# Shaping a minibinder against Spica_0481

A tryptophan, the only one in its sequence, marks our site on the UPF0102 protein Spica_0481 from Spirochaetales. The site also takes in strands, loops and stretches of helix, and we approach it with a 68-residue minibinder.

Target: MNNKKKGQNGEDRAAAYLTAQGYEIIDRNFRSNLGEIDIIAREQDTLVFIEVKAWSYFGMENLEYAVNQQKQQRIIKTAKFFLATHREYNCMTLRFDIIFIGSQGIHHLASAFMERVL

Starting binder: MREELEELRREAKRRFPGAPPEDAFKAHYILRNMRGGLEAYLRVVDANIKDPELREFLKRRIREIFAQ

Computed backbone of the complex, before any changes:
Amino acid sequence: MNNKKKGQNGEDRAAAYLTAQGYEIIDRNFRSNLGEIDIIAREQDTLVFIEVKAWSYFGMENLEYAVNQQKQQRIIKTAKFFLATHREYNCMTLRFDIIFIGSQGIHHLASAFMERVL
Amino acid sequence: MREELEELRREAKRRFPGAPPEDAFKAHYILRNMRGGLEAYLRVVDANIKDPELREFLKRRIREIFAQ
Repeated sequence: MNNKKKGQNGEDRAAAYLTAQGYEIIDRNFRSNLGEIDIIAREQDTLVFIEVKAWSYFGMENLEYAVNQQKQQRIIKTAKFFLATHREYNCMTLRFDIIFIGSQGIHHLASAFMERVL
Repeated sequence: MREELEELRREAKRRFPGAPPEDAFKAHYILRNMRGGLEAYLRVVDANIKDPELREFLKRRIREIFAQ
């Protein structure tokens, strides 16, 4: 939980954005031994796992490190753990999104990665 | 494949300099940072790129790249 104040502000903005777009926030900062998911939300019959990342115009070239493949796999494994312990969501479609939060705006990238790599 | 997708990123920026800023940001991320198969790329472009000319250009070029 070190130095989470800046990330918490971005997560608050992302949660507010999602609520304004009609999503229901189910949980935040869900943790497992395998990783952490910043926001879990619902859009109708789709359960959406969201990673929140800070961004800036001058940091644009470094976006490639925002959610690398190792991070994606940890998020996917943590999502499976969430589903195993919250069986009411078992039949829902799953989606993995990234929300970029910065002083210049919010970018919501839907379907940013998938459970399958192929 | 990464080289072809990076060249597409540069080509898209050159051909669509007036693209909505949101689309430009997302196209950059999709082409530079995303990994996946053809259907994953087509789905993420459909879900995220709002300018129809840019969207269809990206989808066509991505199909060509994966067909090679």

Every structure and binding effect here, however plausible, is computed rather than measured.

The binder meets the target mainly through its second and third helices and the loop between them. Each mutant is made from, and compared with, the current lead, which at first is the starting binder. Swaps are always in the binder.

## Glu22→Leu/Met34→Phe/Gly36→Ser

Binder Glu22, on helix 2, hydrogen-bonds to target His107. In the binder's loop, Met34 grazes target Ala112 and Gly36 has no lasting contact.

The combination is predicted to be very harmful, and no reliable binding arrangement emerges. Leucine cannot keep the histidine bond, and replacing glycine may stiffen the loop, but three simultaneous swaps leave the blame unassigned.

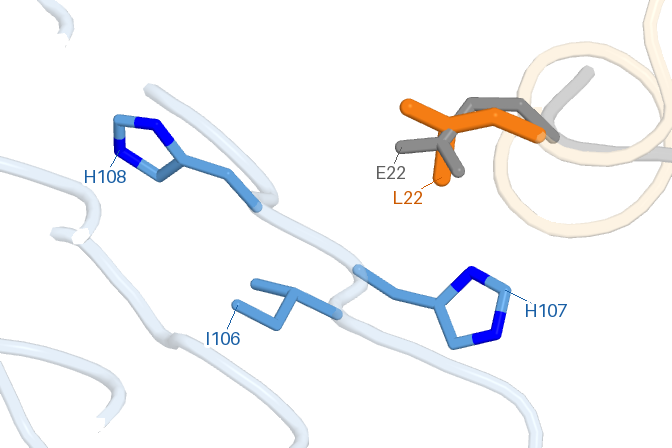
Glu22→Leu near target Ile106, His107 and His108, with the old side chain gray, the new one orange and target residues blue. Only one of the repeated predictions is pictured each time, with dashes for its possible hydrogen bonds; some don't hold up in repeat predictions, and the text doesn't count them.

## Lys26→Tyr/Tyr29→Ala/Asn48→Val

Lys26 and Asn48 hydrogen-bond to the backbone of target His108 and Ala110, respectively. Both touch target Leu109, as does Tyr29, which also meets Ile98 and Phe100.

This mutant is predicted to be strongly deleterious, with no dependable placement on the target. Losing an aromatic ring from a hydrophobic patch could explain that, as could disturbing either hydrogen bond.

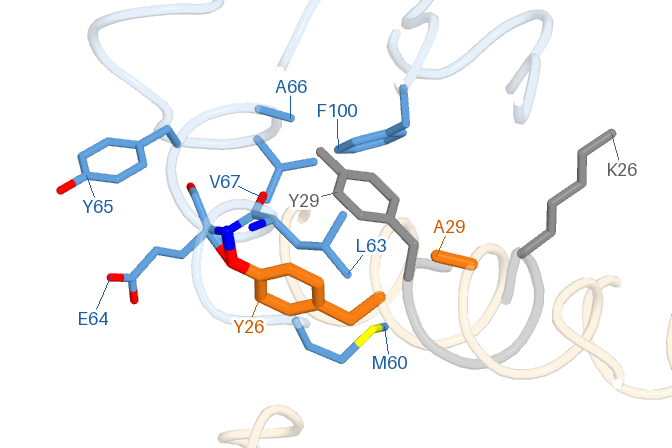
Tyr29→Ala and Lys26→Tyr beside target Met60, Leu63 through Val67, and Phe100.

## Glu22→Asn/Phe25→Val/Arg35→Gln

Phe25, on helix 2, nestles among target Trp55, Met60, Phe100 and His107. Glu22 bonds to that same histidine, and Arg35, in the loop, bonds to target Gln69.

Together the swaps are predicted to be harmful, and the binder's position becomes uncertain. Valine probably underfills the space the ring occupies, though the other swaps may contribute.

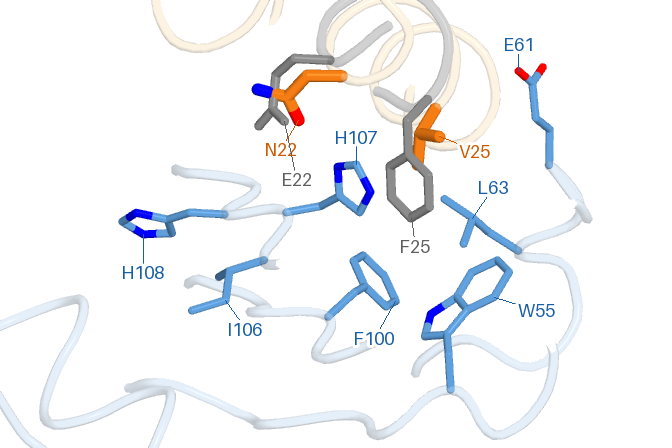
Phe25→Val and Glu22→Asn with target Trp55, Leu63, Phe100 and His107.

## Glu22→Met/Arg43→His/Val44→Ile

This mutant changes the partner of target His107 and two residues of helix 3. There, Arg43 lies against target Met114, and Val44 brushes Leu109, Ala110 and Ser111.

The set is predicted to be highly deleterious, and no convincing complex forms. Methionine is a poor hydrogen-bond partner and histidine lacks arginine's reach, so either could be responsible.

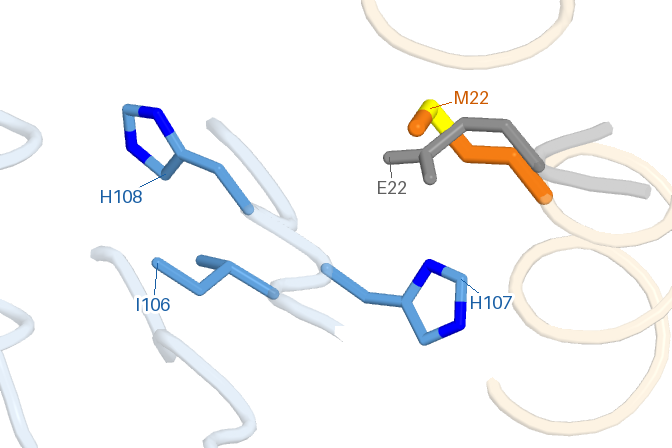
Glu22→Met next to target Ile106, His107 and His108.

## Arg43→Trp

Here only Arg43, the binder's contact with target Met114, changes.

Tryptophan is predicted to be harmful, leaving the docking unresolved. Aromatic rings often pair well with methionine, but this position may need arginine's flexible stem or its charge.

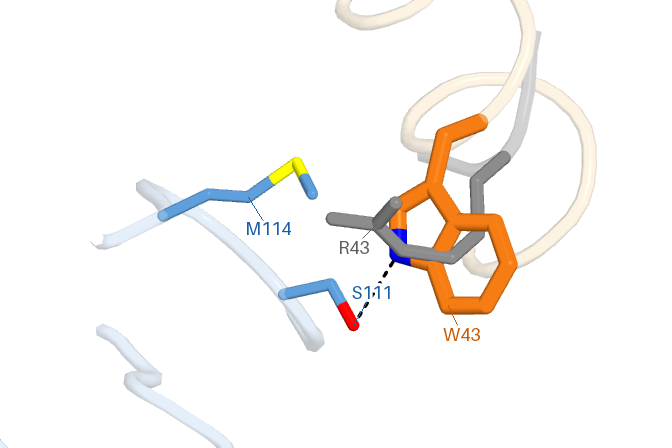
Arg43→Trp beside target Ser111 and Met114.

## Ala40→Phe

One helical turn earlier, Ala40 makes only glancing contact with target Met114.

The swap is predicted to be neutral, so the current lead stays. The new ring reaches target Ala112, Phe113 and Met114, while binder Tyr29 picks up Ala66 and Met34 settles against Ala112. There seems to be room here, but additional contacts need not improve a design.

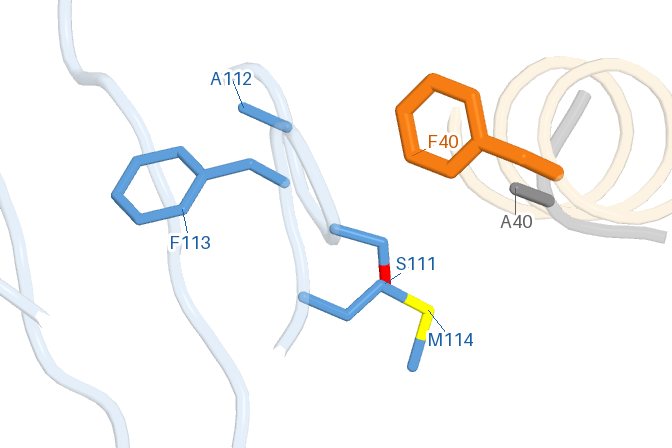
Ala40→Phe along target Ser111, Ala112, Phe113 and Met114.

## Phe25→Asn/Asn33→Leu/Ala40→Lys

Phe25 sits in the cluster around target Trp55. Asn33, late in helix 2, skims target Leu63 and Tyr65, and Ala40 skims Met114.

These swaps are predicted to be severely harmful, and the binder finds no clear seat. A small polar amide among hydrophobic side chains makes Asn25 a natural suspect, although it is not tested alone.

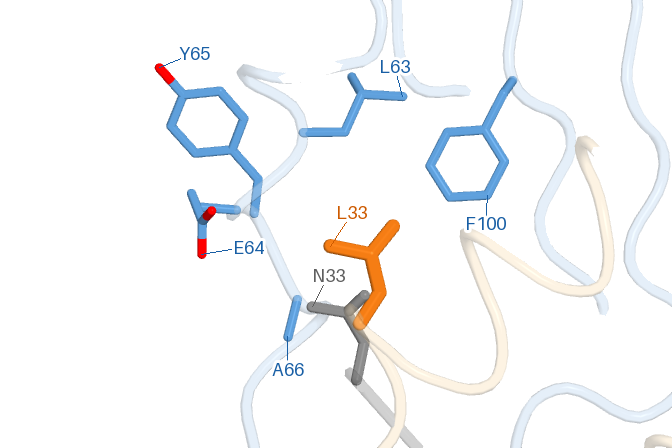
Asn33→Leu near target Leu63 through Ala66 and Phe100.

## Tyr29→Gln

Tyr29 projects from helix 2 onto the strand residues Ile98, Phe100 and Leu109 of the target.

On its own, glutamine is predicted to be strongly deleterious, with no trustworthy binding geometry. It can form hydrogen bonds but offers no broad nonpolar face, which is probably what this patch requires.

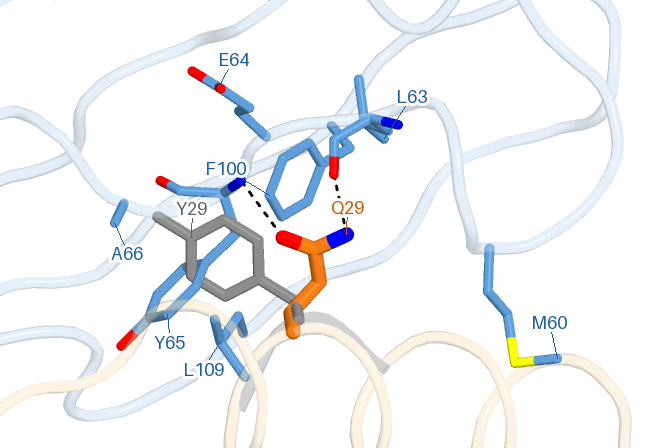
Tyr29→Gln with target Met60, Leu63, Tyr65, Phe100 and Leu109.

## Phe25→Leu

This swap keeps a hydrophobic side chain at the position facing target Trp55, Met60, Phe100 and His107.

Leucine is predicted to be very harmful, and the binder's placement is again in doubt. Hydrophobicity alone appears insufficient. Three of those neighbors are aromatic, so a flat ring probably fits best, consistent with the mutants carrying valine and asparagine.

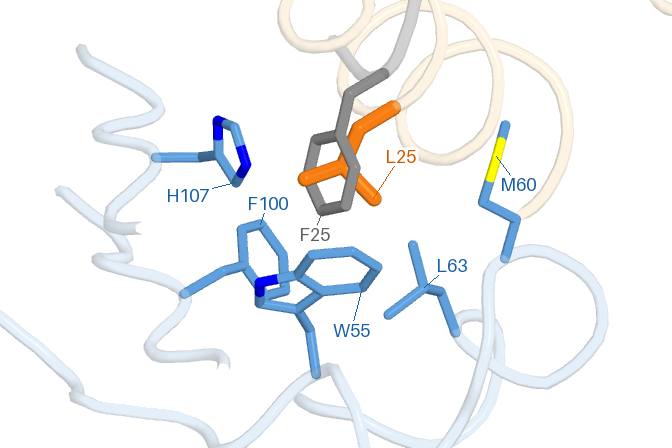
Phe25→Leu among target Trp55, Met60, Leu63, Phe100 and His107.

## Asn33→Ser

Asn33 has only a light hold on the target loop carrying Leu63 and Tyr65.

Serine is predicted to be beneficial, and this mutant becomes the current lead. Ser33 rests against target Glu64. That contact explains little by itself, but a smaller side chain may let the helix sit more comfortably beside the loop.

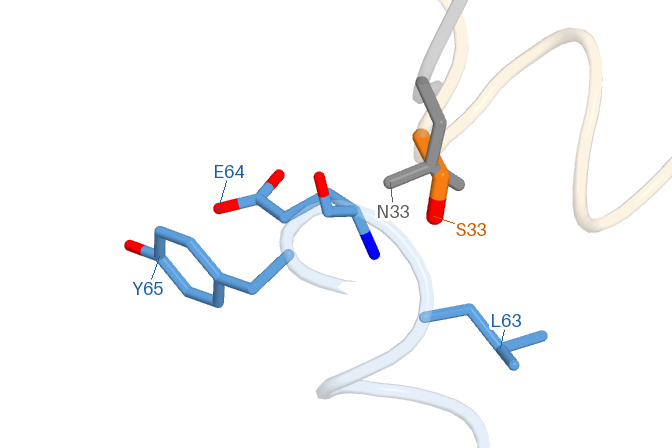
Asn33→Ser facing target Leu63, Glu64 and Tyr65.

## Asn48→Gln

Asn48, on helix 3, touches target Leu109 and Ala110 and hydrogen-bonds to the backbone of Ala110.

Adding one methylene is predicted to be highly deleterious, and no credible complex remains. A backbone partner has little freedom to move, so the longer amide probably overshoots it.

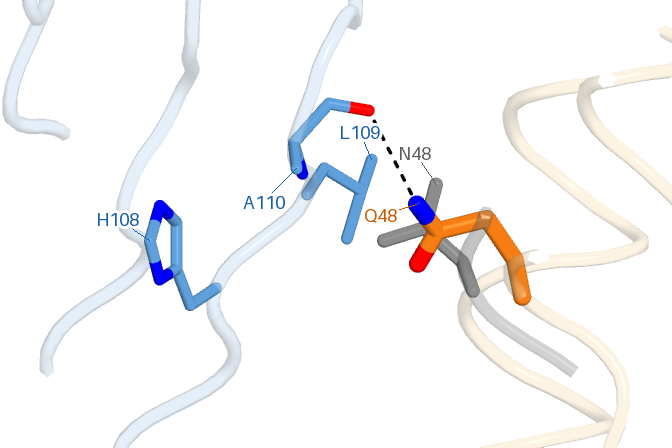
Asn48→Gln beside target His108, Leu109 and Ala110.

## Ala24→Lys/Arg35→Glu/Val44→Ala

In the current lead, Ala24 on helix 2 has no persistent target contact, Arg35 only grazes target Gln69, and Val44 leans on Leu109.

The trio is predicted to be helpful, and all three swaps are carried forward. Glu35 lies against target Asn68 and hydrogen-bonds to the backbone of Gln69, while its own backbone bonds to Gln72. Lys24 makes no steady contact, and Ala44 just brushes Ala110 and Ser111. Elsewhere, binder Glu22 regains its bond to His107, Tyr29 bonds to the Tyr65 backbone, and Arg32 meets Leu63.

Target Gln69 begins a helix, where free backbone NH groups welcome a carboxylate. Glu35 is therefore a plausible contributor, but no mutant isolates its gain.

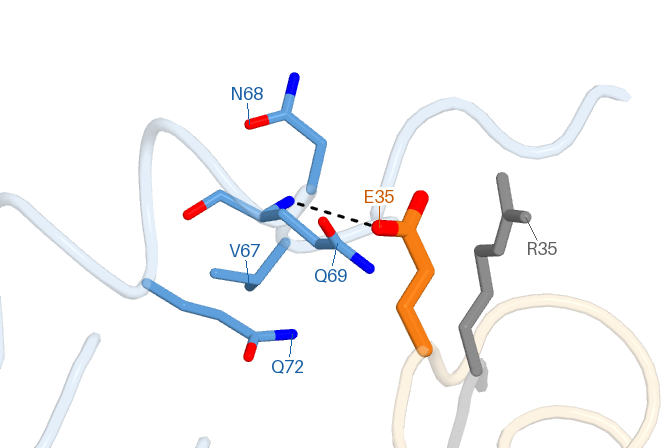
Arg35→Glu with target Val67, Asn68, Gln69 and Gln72.

## Glu22→Asp

Glu22 both touches and hydrogen-bonds to target His107. This swap keeps the charge and shortens the side chain.

Aspartate is predicted to be beneficial and joins the current lead. The histidine contacts persist, and binder His28 and Tyr29 gain hydrogen bonds to the backbone of target Met60 and Val67, respectively. The shorter acid may allow helix 2 to seat more closely.

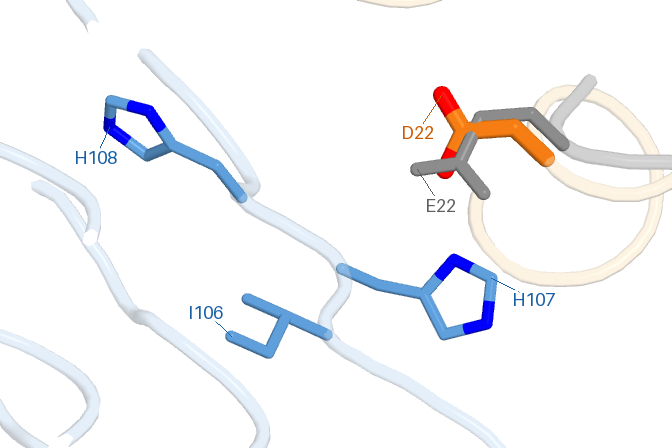
Glu22→Asp next to target Ile106, His107 and His108.

## Arg32→Lys

Arg32, on helix 2, contacts target Glu61 and Leu63 and hydrogen-bonds to the Glu61 backbone.

Lysine is predicted to be harmless but no improvement, so arginine stays. Lys32 retains only the contact with Glu61. The lost interactions seem dispensable, perhaps because a long, positive side chain still lies beside the acidic residue.

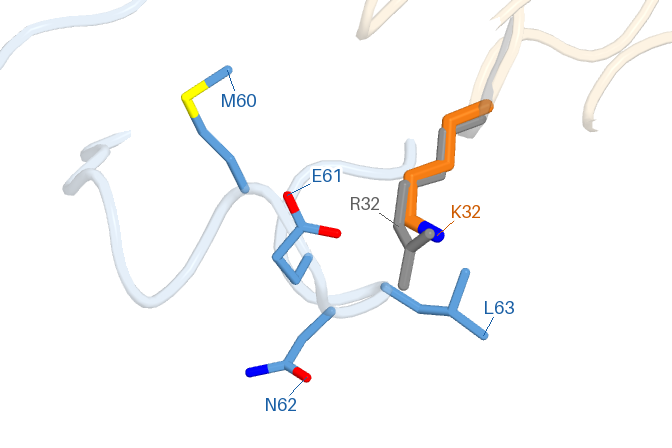
Arg32→Lys along target Met60, Glu61, Asn62 and Leu63.

## Asp22→Gln/Lys26→Leu/Tyr29→Leu

Asp22 bonds to target His107, and Lys26 to the His108 backbone. Tyr29 now bonds to the backbone of target Tyr65 and Val67 while covering Ala66, Ile98, Phe100 and Leu109.

This combination is predicted to be very deleterious. Gln22 keeps the histidine bond, but Leu26 touches only Leu109, and Leu29 only Leu63 and Phe100. Binder Phe25 loses Phe100, Arg32 loses its backbone bond, and Ser33 trades Ala66 for Glu64. The leucines, which cannot make side-chain hydrogen bonds, are likely causes, though their effects cannot be separated.

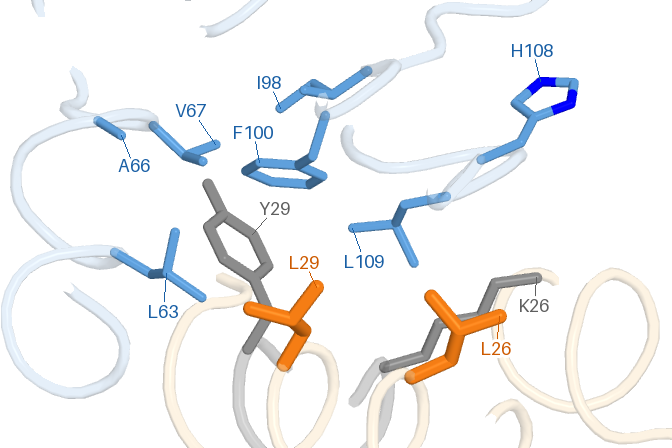
Tyr29→Leu and Lys26→Leu with target Ala66, Val67, Ile98, Phe100, His108 and Leu109.

## Glu35→Tyr

Glu35 ties the binder's loop to target Asn68, Gln69 and Gln72.

Tyrosine is predicted to be strongly harmful. The binder shifts, and Tyr35 turns to target Ala112 and Phe113, bonding to the Ala112 backbone. Binder Phe25 picks up Leu63, while Tyr29 leaves Tyr65 and Ala66 for Leu63 and Glu64. A bulky, neutral ring apparently cannot replace the acid at the start of the target helix.

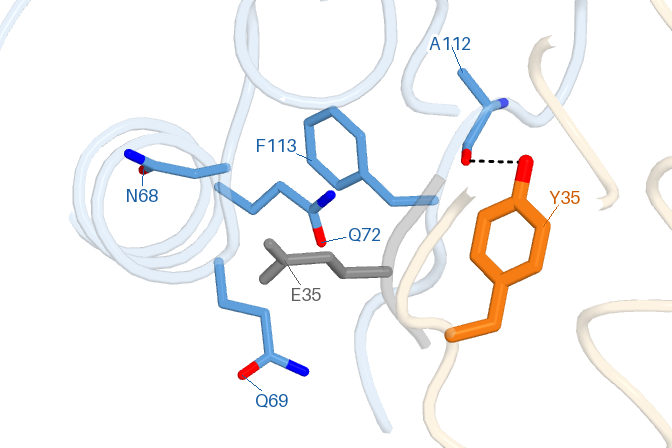
Glu35→Tyr with target Asn68, Gln69, Gln72, Ala112 and Phe113.

## What the target wants

The best design carries Glu22→Asp/Ala24→Lys/Asn33→Ser/Arg35→Glu/Val44→Ala. It is predicted to be a large improvement on the start, with a confidently modelled interface.

Final binder: MREELEELRREAKRRFPGAPPDDKFKAHYILRSMEGGLEAYLRAVDANIKDPELREFLKRRIREIFAQ

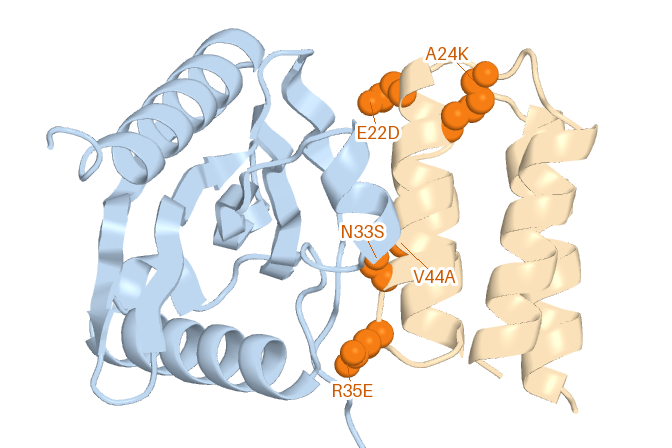
The final complex, with the target pale blue, the binder pale orange and side chains that differ from the start as orange spheres.

The predictions favor two aromatic anchors on binder helix 2. Phenylalanine at 25 fits among target Trp55, Met60, Phe100 and His107. Tyrosine at 29 covers Ile98, Phe100 and Leu109 while bonding to the neighboring loop's backbone.

Around them, the predictions favor polar side chains of the right length: aspartate at 22 for target His107, a small serine at 33, glutamate at 35 for the Gln69 backbone, and asparagine at 48 for the Ala110 backbone. Arginine at 43 is worth keeping against Met114. So, more tentatively, is lysine at 26, which is never changed alone. Position 32 tolerates lysine and position 40 phenylalanine, without predicted gain.

The swaps to avoid, on these predictions, are those that remove either aromatic anchor, lengthen Asn48, or put a bulky ring at 35 or 43.